Nanobody mutations against a Campylobacter DUF262 protein

The target is a DUF262 domain-containing protein from Campylobacter, possibly represented here by just one domain.

Target sequence: MTIKAFKDLILYRIAEKNLHRPGDEMLSYETYEAMLKIANDCYPINLICKDGENRLERVFRWINVKGLYLRYPNVPIFDESDAKYKGDDYIDFDEPLNYAVINEVLFRLTLEKIYRQISDEVVSNYIANSKNIVMEQYI

Starting nanobody: QWQLVESGGGLVQAGGSLRLSCTASGFTSTILAMGWYRQTAGNEREWVAFIYSNGIIFYADSVKGRFTISRDNAKNTVYLQMNSLKPEDTAVYYCAALGDDYSGKSWGQGTPVTVSS

The two are predicted to dock like this:
Amino acid sequence: MTIKAFKDLILYRIAEKNLHRPGDEMLSYETYEAMLKIANDCYPINLICKDGENRLERVFRWINVKGLYLRYPNVPIFDESDAKYKGDDYIDFDEPLNYAVINEVLFRLTLEKIYRQISDEVVSNYIANSKNIVMEQYI
Amino acid sequence: QWQLVESGGGLVQAGGSLRLSCTASGFTSTILAMGWYRQTAGNEREWVAFIYSNGIIFYADSVKGRFTISRDNAKNTVYLQMNSLKPEDTAVYYCAALGDDYSGKSWGQGTPVTVSS
Repeated sequence: MTIKAFKDLILYRIAEKNLHRPGDEMLSYETYEAMLKIANDCYPINLICKDGENRLERVFRWINVKGLYLRYPNVPIFDESDAKYKGDDYIDFDEPLNYAVINEVLFRLTLEKIYRQISDEVVSNYIANSKNIVMEQYI
Repeated sequence: QWQLVESGGGLVQAGGSLRLSCTASGFTSTILAMGWYRQTAGNEREWVAFIYSNGIIFYADSVKGRFTISRDNAKNTVYLQMNSLKPEDTAVYYCAALGDDYSGKSWGQGTPVTVSS
């Protein structure tokens, strides 16, 4: 999902809930915090790096096997006036987990617990599948 | 269970000031963020101000420069200083808190603020 598409979907969903849109900086912060929460709960394949191959990457979390780590994702910039804005870039997160991030952000903005429940369910399904993918890719 | 107790609402004339406070208690997780949202008579909700445990603050554009949020981390209390109040600030103001576990955000009963012209 692109940065632009992600922002548009969130803004559409909160408008359905009669909630004024947050400022773009708050939206970026809440989205990044949601990505970090989810990355702490699972192994996002897009964030997996091998020790020694990308020494410029900051380490978010060590995987306790085979010298692997999770890097920090890039911060999604939603402010179109920001020099770093790239609306056609993809969210720096695995496509199946984009739905978990969307629902976690919706939970944080609306306070409706159903969104957290949906996010957690997506993460649980991803964990089951990503363990198999990690085993196939790095054995 | 999480309890949020708001205070400081009332009736004030345009140009006046109010100070809201909210204390969180009864939680077992670390509070990552506290803030205020408001609901107007038209039932539209708006995040007014939000402060994270690391000191990062966000304001709605409609209140920026007039409202100041602050937090007493030792007491899990957040304050909203509302200056230069306008009739459009009339709403019920709700405190909210976000924990670092799956307990989620909670909110209080709300404190009504009425700004007369």

The site is mostly helical. Target E25, M26, Y29, E30 and K37 form one part and the stretch from F107 to R116 another, while a loop contributes N18 to H20. Numbering is sequential along each chain, not an antibody scheme. Every structure and binding change here is computed, not measured.

At the start, binder framework residues N43 to E46 meet the target's N18 to H20 loop, and binder W47 lies against target M26, L109 and L111. CDR2 gathers around target Y29, and CDR3 reaches target K37, L111 and R116. Each mutant is built on the best design so far and compared with it.

The first mutant combines Y52F in CDR2 with Y102T and S103G in CDR3. Y52 rests on target Y29 and hydrogen-bonds to E30, Y102 contacts target K37 and R116, and S103 grazes target K113. Predicted verdict: a large loss. The mutant cannot be placed reliably. Losing the hydroxyl at 52 may matter, but the three effects cannot be separated.

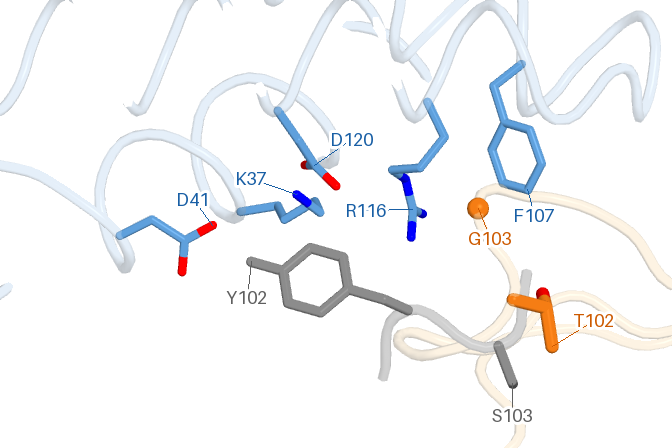
Y102T and S103G overlaid on the earlier pose near target K37, F107 and R116, with old side chains gray, new ones orange and target residues blue. Here and below, any dashes link polar atoms that lie close in one sampled model; the text goes by what most predictions agree on, which may be fewer bonds.

F58M changes a CDR2 ring that lies against target E25, M26 and Y29. What it does to predicted binding is reduce it sharply. No dependable pose emerges, perhaps because flexible methionine cannot reproduce a flat aromatic surface.

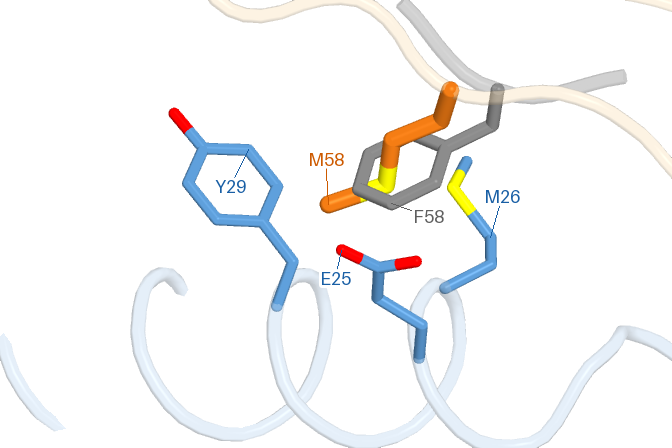
F58M beside target E25, M26 and Y29.

G104A alters a CDR3 glycine with no consistent target contact. Its modelled affinity is higher than that of the starting design. The alanine meets target F107 and L111, while binder K105 leaves L111. The added methyl probably covers a little hydrophobic surface. G104A is carried forward.

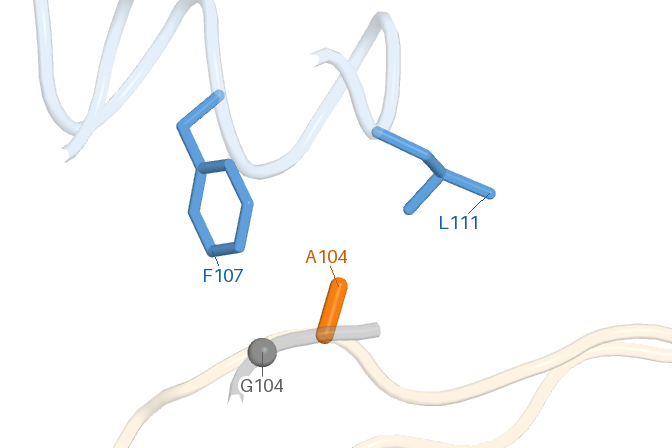
G104A beside target F107 and L111.

F58W enlarges the ring facing target E25, M26 and Y29. The computed verdict is a large loss. The pose becomes uncertain, suggesting that aromatic character is not enough and the indole may be too bulky.

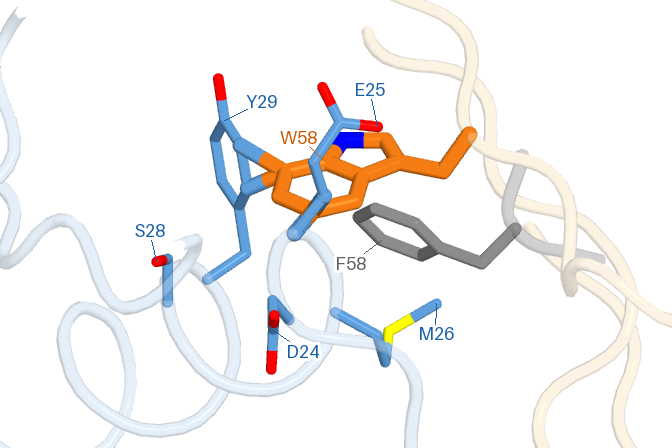
F58W with target E25, M26, Y29 and their neighbors.

N54M replaces the CDR2 asparagine that hydrogen-bonds to target Y29. Its predicted effect is to weaken binding greatly. No reliable placement remains. Methionine is longer and lacks the amide, so it plausibly forfeits that bond.

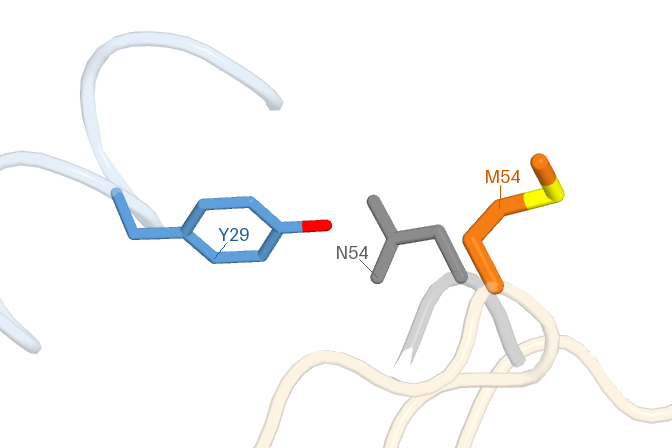
N54M beside target Y29.

G99V, D100E and Y102T come together in CDR3. G99 and D100 have no regular partners, while Y102 now touches target K37 and makes a backbone hydrogen bond to R116. Expected affinity is higher than for the best design so far. T102 nestles against target F107, K113 and R116, with a backbone hydrogen bond to K113. E100 makes one to target R116, and V99 brushes target F107. Binder L98 also gains contact with target F107 and R108, and binder Y52 adds packing against target E30. The loop seems to settle more closely as a unit. All three mutations are kept.

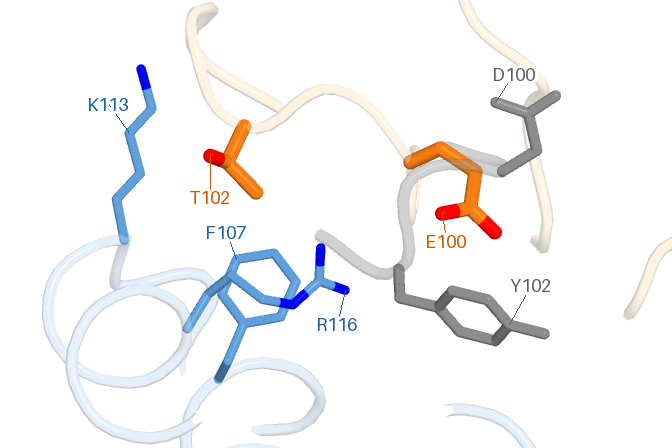
Y102T and D100E near target F107, K113 and R116, with the old binder overlaid on the new pose.

The next mutant joins N54D to two reversions, T102Y and A104G. N54 bonds to target Y29, T102 sits among target F107, K113 and R116, and A104 by now only skims target K113. Predicted verdict: a loss. D54 keeps its bond, and G104 grazes target L111, which binder K105 regains. Y102 contacts target R116 and hydrogen-bonds to D120 but misses F107 and K113, a possible cause of the decline.

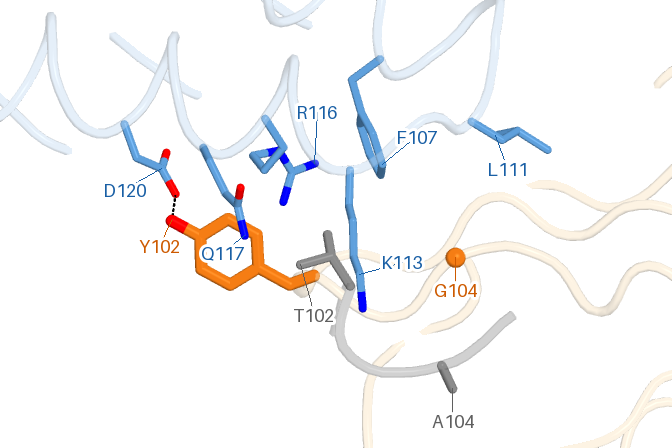
T102Y and A104G with target F107, L111, K113, R116 and D120.

F58L puts a branched aliphatic group where the ring meets target E25, M26 and Y29. What this does to modelled binding is cut it severely. There is no trustworthy pose. With methionine and tryptophan also disfavored, the patch appears to need phenylalanine's particular size and shape.

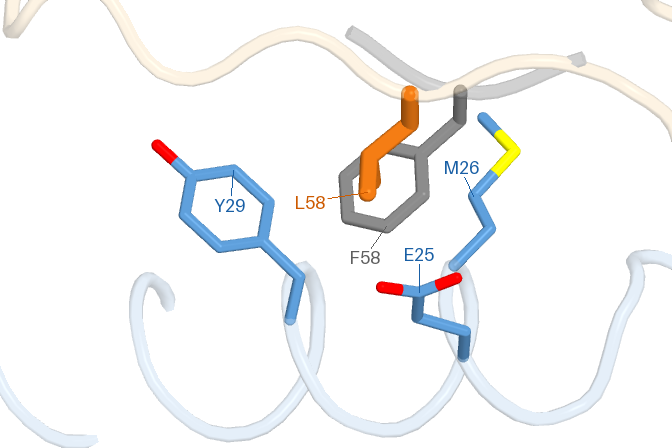
F58L beside target E25, M26 and Y29.

Y52F and I56V in CDR2 are combined with S106L in CDR3. Y52 contacts target Y29 and bonds to E30, I56 leans on target Y29, and S106 just reaches target L111. Predicted affinity is far lower. The complex is too uncertain to read, though trimming two CDR2 contact residues may loosen the hold around target Y29.

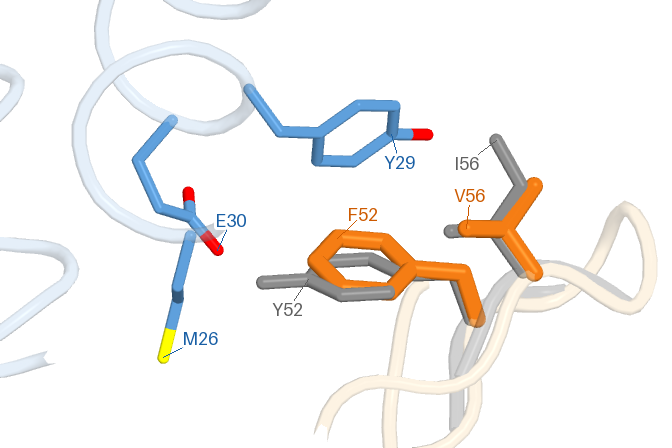
Y52F and I56V overlaid on the earlier pose near target M26, Y29 and E30.

N54G accompanies the CDR3 mutations A97Y and S106G. N54 bonds to target Y29, while A97 and S106 lightly touch target L111. Computed verdict: a large loss. None of the new residues keeps a stable contact. The missing bond would fit the N54M result, although two new glycines and a bulky tyrosine could also disturb the loops.

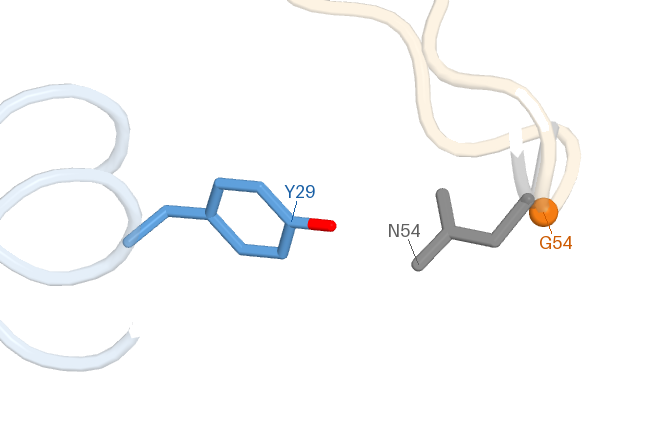
N54G beside target Y29.

Y52R, T102E and S106I replace residues touching, respectively, target Y29 and E30, the F107, K113 and R116 cluster, and, faintly, L111. Their predicted effect is to reduce binding greatly. No credible pose results. The new charges look complementary to target E30 and the two basic residues, so poor shape may outweigh any attraction.

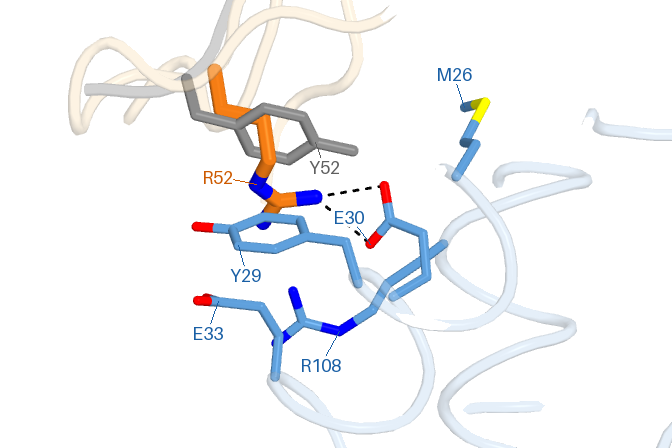
Y52R with target M26, Y29, E30, E33 and R108.

Y52E, I56V and K105E follow. Y52 engages target Y29 and E30, I56 touches target Y29, and K105 in CDR3 has no lasting contact. Modelled affinity is lower than for the best design so far. E52 and V56 still reach target Y29, but E52 sits close to target E30, where like charges probably repel. Binder W47 also loses its packing against target L109, and binder T102 its backbone bond to target K113.

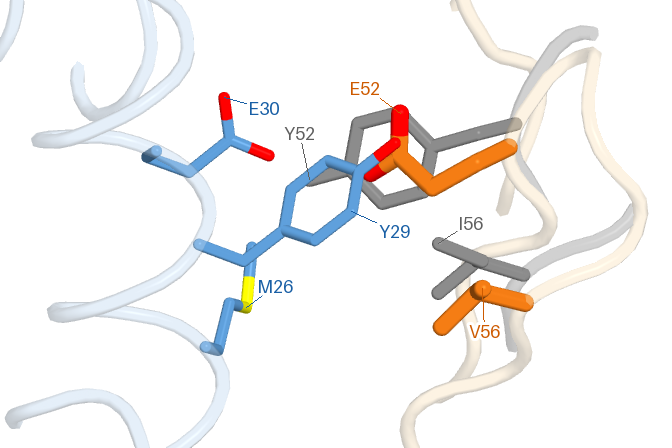
Y52E and I56V beside target M26, Y29 and E30.

N54S, V99L and T102S replace residues that make, respectively, the bond to target Y29, a light touch on target F107, and the contacts with target F107, K113 and R116. The predicted verdict is a loss. S54 scarcely reaches target Y29, L99 has no consistent partner, and S102 retains only target R116, with a hydrogen bond. Both serines may be too small to maintain the earlier contacts.

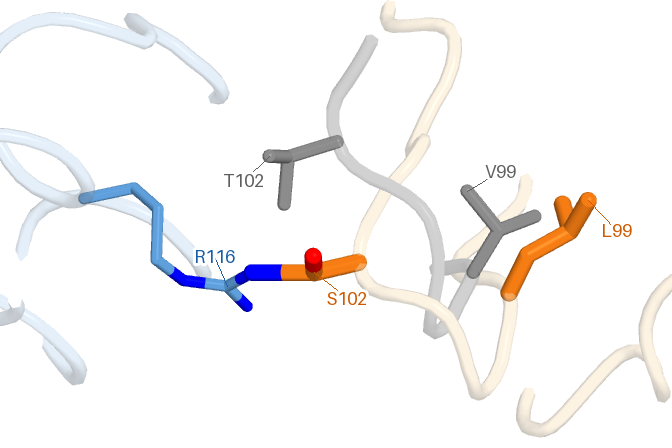
T102S and V99L near target R116, with the old binder overlaid on the new pose.

Y52F, F58W and S103E change two rings that together cover target E25, M26, Y29 and E30, plus a serine that now makes a backbone hydrogen bond to target K113. What they do to computed binding is weaken it drastically. The mutant has no well-defined placement. F58W alone has a similar effect and could be sufficient here.

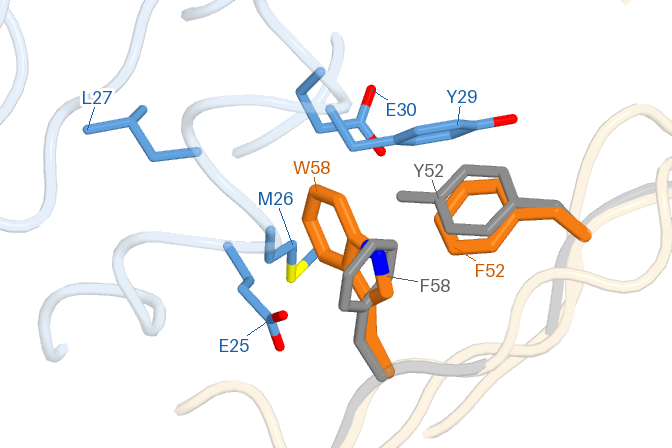
F58W and Y52F overlaid on the earlier pose near target E25, M26, Y29 and E30.

L32D and A33G in CDR1 come with A104G. L32 grazes target R108, A33 has no regular contact, and A104 skims target K113. Predicted affinity is higher. D32 and G33 make no persistent contact, and G104 still skims target K113. Elsewhere, binder E100 gains a salt bridge to target R116, binder R45 recovers a hydrogen bond to the target T110 backbone, and binder L98 leaves target F107. The mutated residues' own contacts do not explain the gain, which may be indirect. All three are kept.

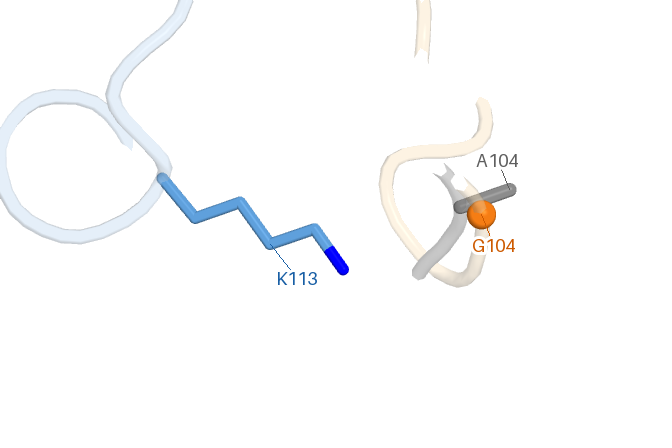
A104G beside target K113.

This last mutant is the best design overall, predicted to bind far better than the start. It carries L32D, A33G, G99V, D100E and Y102T, with position 104 back to glycine.

Final nanobody: QWQLVESGGGLVQAGGSLRLSCTASGFTSTIDGMGWYRQTAGNEREWVAFIYSNGIIFYADSVKGRFTISRDNAKNTVYLQMNSLKPEDTAVYYCAALVEDTSGKSWGQGTPVTVSS

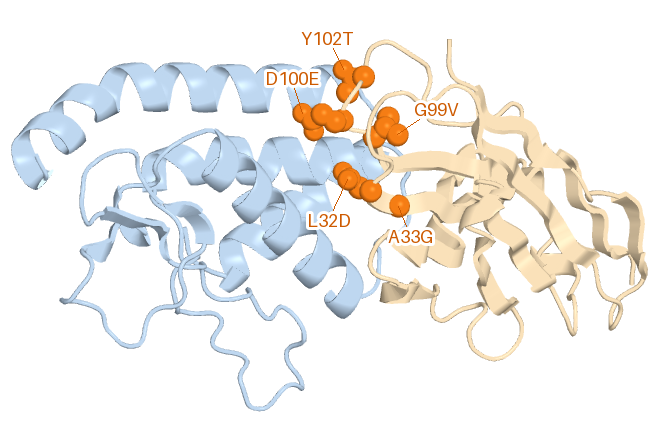
The final complex, with the target pale blue, the binder pale orange and side chains that differ from the start as orange spheres.

The predictions favor a binder that preserves CDR2 around target Y29. The evidence is clearest for phenylalanine at 58 and a hydrogen-bonding asparagine at 54. Tyrosine at 52, bonding to target E30, and isoleucine at 56 also seem preferred, though they change only in combinations. The framework, never mutated, supplies backbone bonds to target N18 and H20 and sets binder W47 and W107 against target L111.

In CDR3, the favored combination has a compact threonine at 102 against target F107, K113 and R116, and a glutamate at 100 paired with target R116. Alanine at 104 helps the original loop but is not required in the final one. The predictions argue against reshaping the ring at 58 or removing the polar group at 54 and, more tentatively, against resizing 102 or placing an acid beside target E30.